# Antibody substitutions at a mixed polar and nonpolar site on a Pontibacter STAS/SEC14 protein

A surface that interleaves hydrophobic side chains with exposed polar groups is awkward to bind: a partner must cover the former while replacing the hydrogen bonds that the latter would make to water. The target here, a STAS/SEC14 domain-containing protein from Pontibacter, offered such a site where its strands met a helix near the end of the chain.

Target sequence: MSNIQEHANLKSPIAVAKTDCYELLYREDFNRIYFKIIGFWKNAGVVPDITKDLDKALELTAAGFSLLADMSGMVTHPQELNELHTQLQKRLLTAGLAYGAYIESTDKIANFQLEQTIQTSQINLKPFKSHLEAEEWLRNITAL

The binder was an antibody Fv, with its heavy chain (HC) and light chain (LC) each numbered sequentially.

Starting design: VH: EVQLVESGGGLVQPGGSLRLSCAASGFTFGNNPMHWVRQAPGKGLEWVASIRPNLGSIYYADSVKGRFTISADTSKNTAYLQMNSLRAEDTAVYYCARRSSHYYGFYWGQGTLVTVSS VL: DIQMTQSPSSLSASVGDRVTITCRASQSIYNFLAWYQQKPGKAPKLLIYSASRLESGVPSRFSGSRSGTDFTLTISSLQPEDFATYYCQQQFDAPLTFGQGTKVEIK

Predicted structure:
């Protein structure tokens, strides 16, 4: 397929942040942020740098960047963190996110939580069950 | 300022060929997908084909697949639509378009008329 | 293919009227929807992107909203320059299909 040729010219991702609670990578060749949410966060104090780290990733992007958010390892967070998730999503939207995909958690309650924050932020994300499906969709639609 | 200028339209008989051009200026040509969209007289808009010049990714509507070829020349900042085996139903104004600065909607050229008639 | 169904096909309105145009997607497209204005003999012009975001230079009387697969374009107080045909377009998956259009005519 035409999109397979993009992988033959891949560059190493830029690791923006790697913590026990999240990871942020940027791929210049795709203009794409990869944002992984990991595990249970008891409060905002366990992710004190997350907004600063997201801003570092956003500074690397060009206009029309895409997002692959991996929520597969997320466990339901306390409701007080809904505001943090919503603010991060609004930050992505305001920065000019074009297309976003997320990989659903196996925790069904976490998925409902994410959907509520997405409705509040109005961020434009499509859910997927696997990384492969999300990456394929992003590859195809960003080529358009 | 971003400009898209189509050319190459005209009158052609069924079964004939035409090549449309879309000259682009005011943006980085290879980083933005280029599109052709057509509008038959008195009808709505129909997406036809897309290309992302730097990546070579190409897509066609089923109605034109196998007959139309989209291409781009990044050195000339120009996209092309080669139309072969033309049919009466291909009669339309052909617009070229690019994504907006937000990568969501289209900015359009002025269009070029293609008439396929005996 | 994702079908976009616009309604009404046409409407008559007076200057100052509130006008509402709807577009329904045949499946979820989330907020990947654009609205265009087209005047006779002219190319379409982008009004709304991402379902509800106003394009730069577009008057604030234009707005867009989404409820599920239903999308609405609203003109709060119709002006003489707003008599045109309006199209929605889904930007979610190829082919990037358009609604059939809504012609807004002077009453």
């Amino acid at each position: 397929m035409s999109n397979i040729q993009e992988h033959a010219n891949l560059k190493s991702p830029i690791a923006v942040a790697k913590t026990d609670c999240y990871e942020l990578l940027y791929r210049e060749d795709f203009n794409r942020i990869y944002f992984k949410i990991i595990g249970f966060w008891k409060n905002a104090g366990v992710v004190p740098d997350i907004t600063k780290d997201l801003d570092k990733a956003l500074e690397l992007t060009a206009a029309g960047f895409s997002l692959l958010a991996d929520m597969s390892g997320m466990v339901t967070h306390p409701q007080e963190l809904n505001e943090l998730h919503t603010q991060l999503q609004k930050r992505l939207l305001t920065a000019g996110l074009a297309y976003g995909a997320y990989i659903e958690s196996t925790d069904k309650i976490a998925n409902f939580q994410l959907e509520q924050t997405i409705q509040t932020s109005q961020i434009n994300l499509k859910p997927f069950k696997s990384h492969l499906e999300a990456e394929e969709w992003l590859r195809n639609i960003t080529a358009l | 300022e971003v400009q898209l200028v189509e050319s190459g339209g005209g009158l052609v008989q069924p079964g004939g060929s035409l090549r449309l051009s879309c000259a682009a200026s005011g943006f980085t040509f290879g980083n933005n997908p280029m599109h052709w969209v057509r509008q038959a007289p008195g009808k709505g808009l129909e997406w036809v084909a897309s290309i992302r010049p730097n990546l070579g990714s190409i897509y066609y509507a089923d109605s034109v697949k196998g007959r139309f070829t989209i291409s781009a020349d990044t050195s000339k900042n120009t996209a092309y639509l080669q139309m072969n085996s033309l049919r009466a139903e291909d009669t339309a104004v052909y617009y070229c378009a690019r994504r907006s600065s937000h990568y969501y909607g289209f900015y359009w050229g002025q269009g070029t008329l293609v008439t396929v008639s005996s | 293919d994702i079908q976009m169904t616009q309604s009404p096909s046409s409407l008559s309105a007076s200057v100052g009227d509130r006008v509402t145009i709807t577009c329904r997607a045949s499946q979820s497209i989330y907020n990947f929807l654009a609205w265009y204005q087209q005047k006779p003999g002219k190319a379409p012009k982008l009004l709304i992107y991402s379902a509800s975001r106003l394009e730069s230079g577009v008057p604030s009387r234009f707005s867009g909203s989404r409820s599920g697969t239903d999308f609405t374009l609203t003109i709060s107080s119709l002006q003489p320059e707003d008599f045109a045909t309006y199209y929605c377009q889904q930007q979610f998956d190829a082919p990037l299909t358009f609604g059939q259009g809504t012609k807004v005519e002077i009453k």

All structures and outcomes were model predictions, and experiments might show otherwise. Each round compared a substitution with the reference, the best design up to that point.

## Round 1: HC R99L

Leucine in place of HC Arg99, in CDR-H3, was predicted to weaken binding greatly. The arginine had packed against target Tyr99 and hydrogen-bonded to both that residue and the backbone of target Leu144. A leucine side chain cannot form such bonds, which may explain why the variant could not be placed reliably on the target.

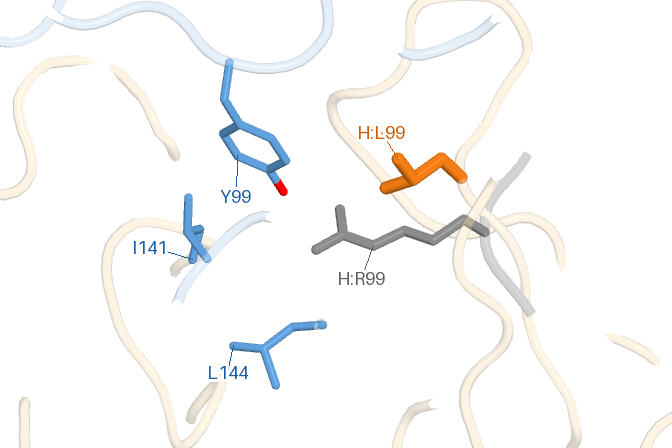
HC R99L, with the old side chain in gray, the new one in orange and target Tyr99, Ile141 and Leu144 in blue. Only one of the repeated predictions is pictured each time, with dashes for its possible hydrogen bonds; some don't hold up in repeat predictions, and the text doesn't count them.

## Round 2: HC R99P

With HC R99P, the modelled interface deteriorated sharply. No dependable binding geometry emerged. Proline removed the arginine's hydrogen-bond donors and may also have constrained the base of the loop.

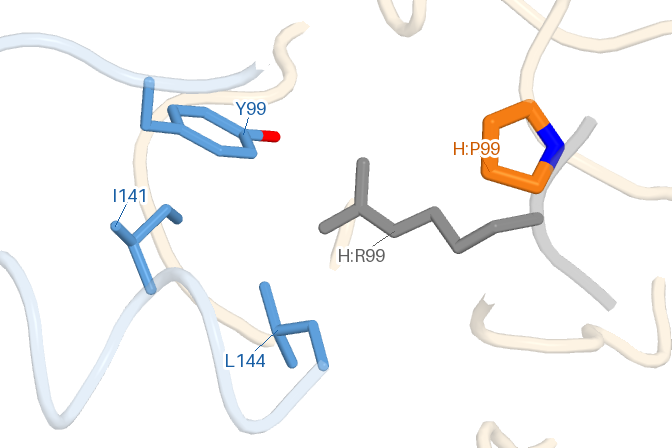
HC R99P beside target Tyr99, Ile141 and Leu144.

## Round 3: HC R99V

The predicted effect of HC R99V was strongly negative. Short, branched and nonpolar, valine presumably could not bridge target Tyr99 and Leu144 as arginine had, and the arrangement of the complex was uncertain.

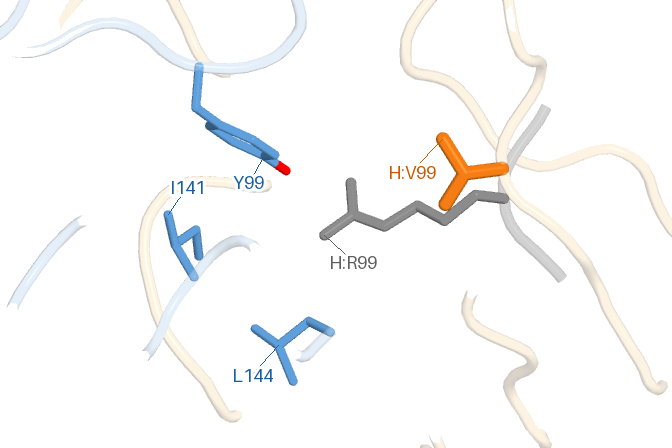
HC R99V with target Tyr99, Ile141 and Leu144.

## Round 4: HC R99Q

HC R99Q was predicted to weaken binding severely. Although glutamine can donate hydrogen bonds, it gave no reliable complex. Polarity alone thus seemed a poor replacement for arginine's reach and positive charge, and the starting design remained the reference.

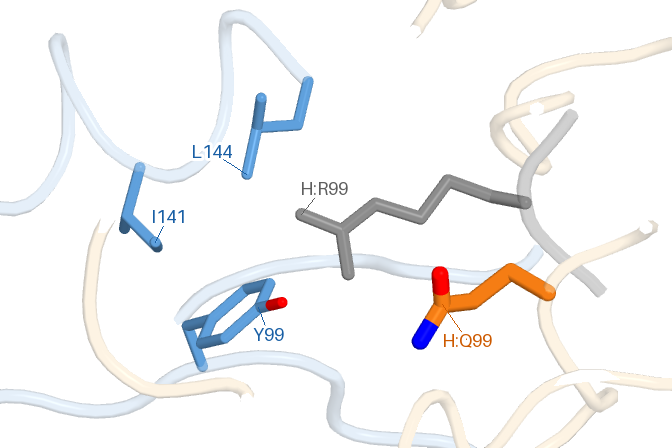
HC R99Q near target Tyr99, Ile141 and Leu144.

## Round 5: LC F92M

With LC F92M, in CDR-L3, the modelled interface improved greatly. Phenylalanine had rested against target Lys126 and Trp137. Methionine kept the Lys126 contact and the backbone hydrogen bond to Trp137, but no longer packed against the tryptophan.

Meanwhile, neighbouring LC Asp93 gained a salt bridge with target Lys126 and a hydrogen bond to target Trp137. Exchanging a rigid ring for a flexible chain may have let the loop bring this aspartate to its partners. The variant became the reference.

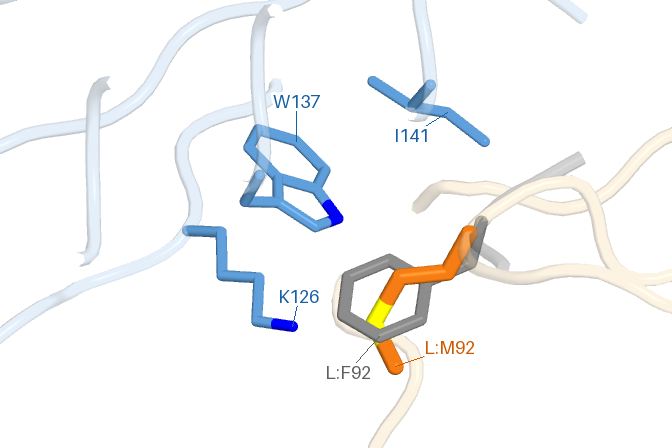
LC F92M with target Lys126, Trp137 and Ile141.

## Round 6: HC R99S

HC R99S had a strongly negative predicted effect. In the new reference, arginine both packed against and hydrogen-bonded to target Tyr99 and Leu144. Serine was probably too short to do the same, and the binder's position was left unresolved. Arginine was retained.

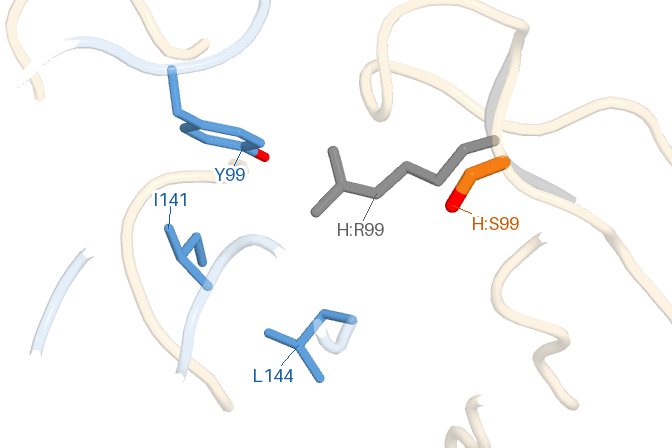
HC R99S beside target Tyr99, Ile141 and Leu144.

## Round 7: LC Q91F

LC Q91F, in CDR-L3, was predicted to weaken binding and was not kept. The backbone hydrogen bond from this position to target Tyr99 survived, but the ring added no target contact. Elsewhere, HC Tyr103 gained a hydrogen bond to the backbone of target Gly64, while LC Asn31 lost its packing against target Asn124. The added bulk may have shifted nearby loops, though this exchange of contacts did not clearly explain the decline.

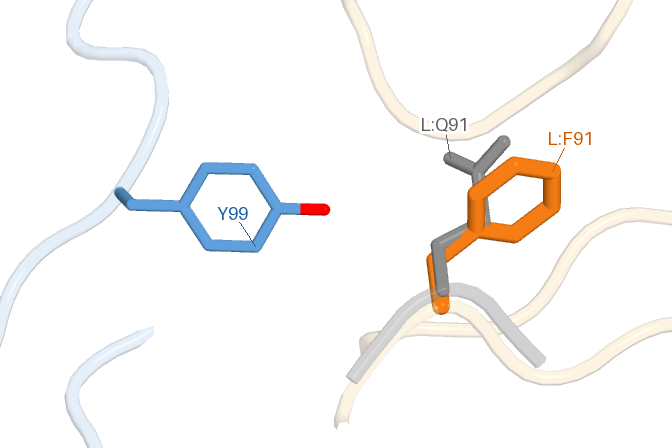
LC Q91F next to target Tyr99.

## Round 8: LC F32R

The modelled interface deteriorated severely with LC F32R, in CDR-L1. Phenylalanine had lain against target Tyr99, Asn124 and Trp137, whereas the variant had no trustworthy placement. A flexible cation probably suited this largely aromatic patch poorly, particularly with target Lys126 nearby. The reference was unchanged.

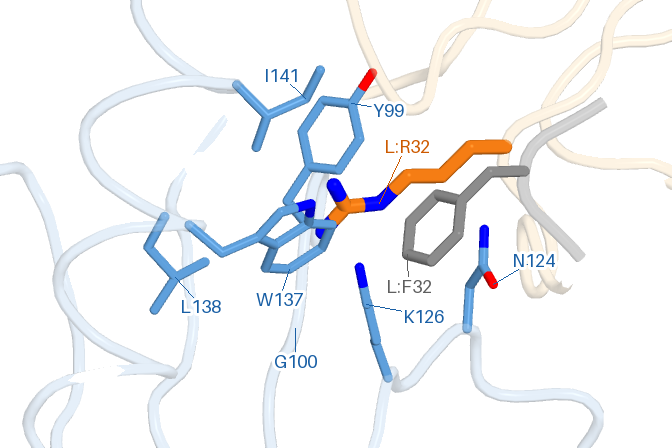
LC F32R laid onto the earlier design's pose, with target residues including Tyr99, Asn124, Lys126 and Trp137.

## Round 9: HC Y103H

The predicted effect of HC Y103H, in CDR-H3, was positive, and the substitution was carried forward. Tyrosine had contacted target Gly64, Ala98, Tyr99 and Thr142 and hydrogen-bonded to the Thr142 backbone; histidine only grazed Ala98. HC Tyr104 gained packing against target Thr142, while HC Arg52 lost its hydrogen bond to that residue's backbone and HC Tyr59 lost contact with target Leu144.

These changes, mostly losses, did not readily account for the improvement. One possibility is that the smaller ring relieved crowding and let HC Tyr104 settle more favourably.

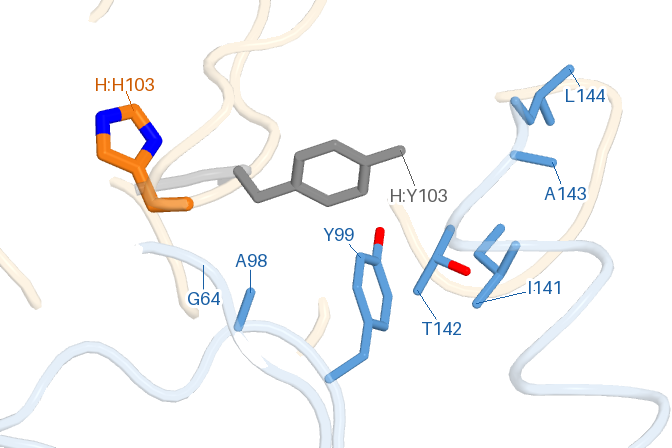
HC Y103H with target residues including Gly64, Ala98, Tyr99 and Thr142.

## Round 10: HC R52N

HC R52N, in CDR-H2, was predicted to strengthen binding and entered the reference. By this stage arginine merely packed against target Ala143, whereas asparagine hydrogen-bonded to that residue's backbone. A short amide plausibly matched the exposed backbone at the helix end without the cost of immobilising a long, charged side chain.

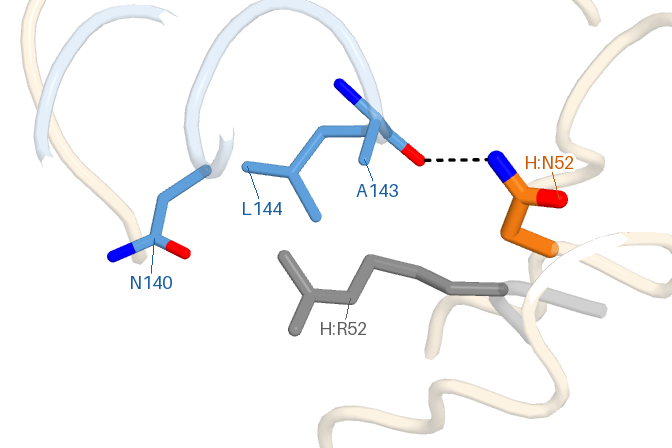
HC R52N beside target Asn140, Ala143 and Leu144.

## Round 11: HC R99F

HC R99F caused a large deterioration in the modelled interface and was discarded. The reference arginine packed against target Tyr99 and hydrogen-bonded to it and to the backbones of target Ile141 and Leu144. Phenylalanine offered only packing against Leu144, and HC Tyr104 lost contact with target Thr142. Bulk apparently could not replace the polar network.

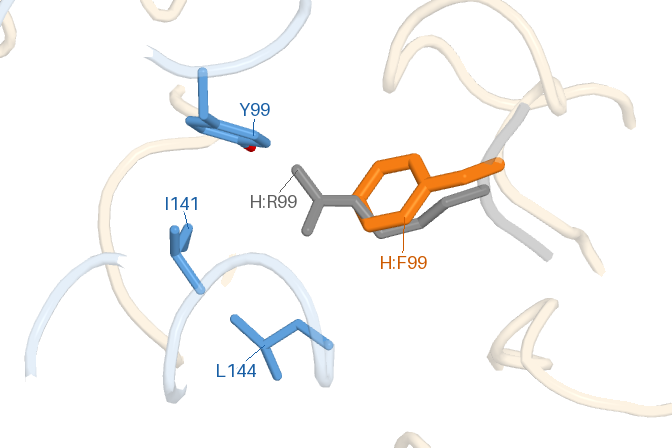
HC R99F with target Tyr99, Ile141 and Leu144.

## Round 12: LC F32H

For LC F32H, the predicted effect was negative, so phenylalanine stayed. Histidine still packed against target Tyr99 and Asn124 and hydrogen-bonded to Asn124, as the phenylalanine backbone had, but it lost contact with target Trp137.

HC Pro33 gained packing against target Ala143, and HC Tyr104 gained packing and a hydrogen bond at target Gly64. However, packing disappeared between HC Arg99 and target Tyr99 and between LC Tyr30 and target Pro127, as did the backbone hydrogen bond from LC Asn31 to target Asn124. The smaller, more polar ring seemed to fill the aromatic patch less well.

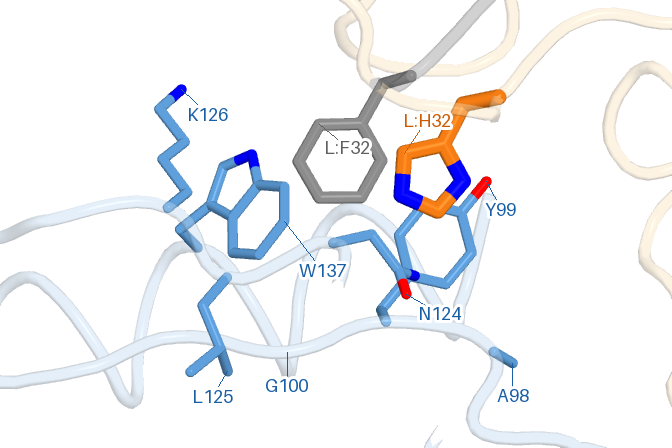
LC F32H with target residues including Tyr99, Asn124, Lys126 and Trp137.

## Round 13: HC R99Q

Applied to the updated reference, HC R99Q was again predicted to weaken binding greatly. Arginine's links to target Tyr99, Ile141 and Leu144 gave way to an ill-defined complex, suggesting that the intervening gains had not made it dispensable. The reference stood.

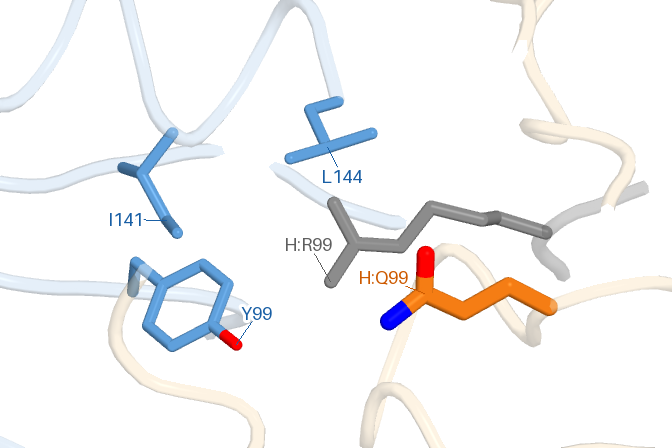
HC R99Q alongside target Tyr99, Ile141 and Leu144.

## Round 14: HC H35S

With HC H35S, in CDR-H1, the modelled interface deteriorated, and the substitution was dropped. Histidine had packed against target Leu144, while serine made no consistent target contact. LC Ala94 and LC Leu96 gained contact with that leucine, but HC Asn52 lost its hydrogen bond to target Ala143 and LC Arg53 its packing against target Leu93. Removing the ring may have changed how the target's terminus sat between the chains.

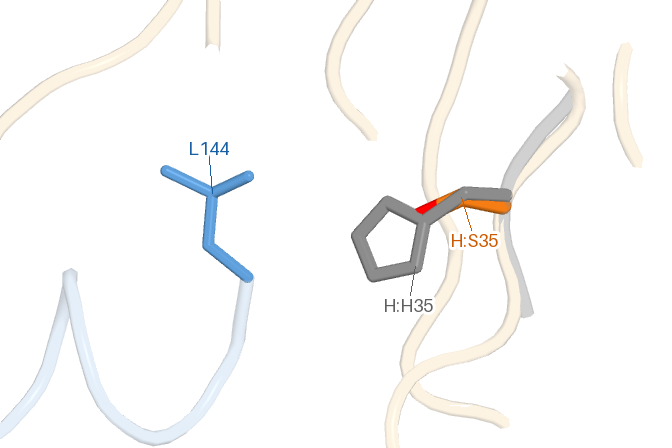
HC H35S next to target Leu144.

## The design carrying HC R52N/Y103H and LC F92M

The best design was the reference established in round 10. Its interface was modelled with confidence and was greatly improved over the starting prediction.

Final design: VH: EVQLVESGGGLVQPGGSLRLSCAASGFTFGNNPMHWVRQAPGKGLEWVASINPNLGSIYYADSVKGRFTISADTSKNTAYLQMNSLRAEDTAVYYCARRSSHHYGFYWGQGTLVTVSS VL: DIQMTQSPSSLSASVGDRVTITCRASQSIYNFLAWYQQKPGKAPKLLIYSASRLESGVPSRFSGSRSGTDFTLTISSLQPEDFATYYCQQQMDAPLTFGQGTKVEIK

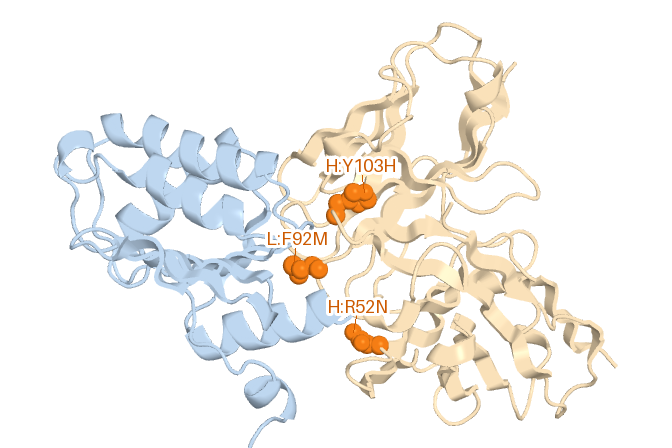
The whole final complex, with the target in pale blue, the binder in pale orange and the side chains changed by HC R52N/Y103H and LC F92M as orange spheres.

## What the predictions favoured at this site

Above all, the predictions favoured HC Arg99, a long, cationic hydrogen-bond donor linking target Tyr99 to the backbone of target Ile141 and Leu144. Every replacement tried, whether aliphatic, aromatic or neutral polar, fared far worse. Around it, the preferred arrangement had HC Pro33, His35 and Tyr59 against target Leu144, and the short amide of HC Asn52 at the backbone of target Ala143. Histidine was favoured over tyrosine at HC 103, with HC Tyr104 supplying the nearby packing.

On the light chain, the models preferred the nonpolar ring of LC Phe32 against target Tyr99, Asn124 and Trp137, and flexible LC Met92 beside acidic LC Asp93, which paired with target Lys126. They argued against arginine or histidine at LC 32, phenylalanine at LC 91 and shrinking HC His35 to serine. Matching each side chain to its local partners appeared to matter more than adding contacts.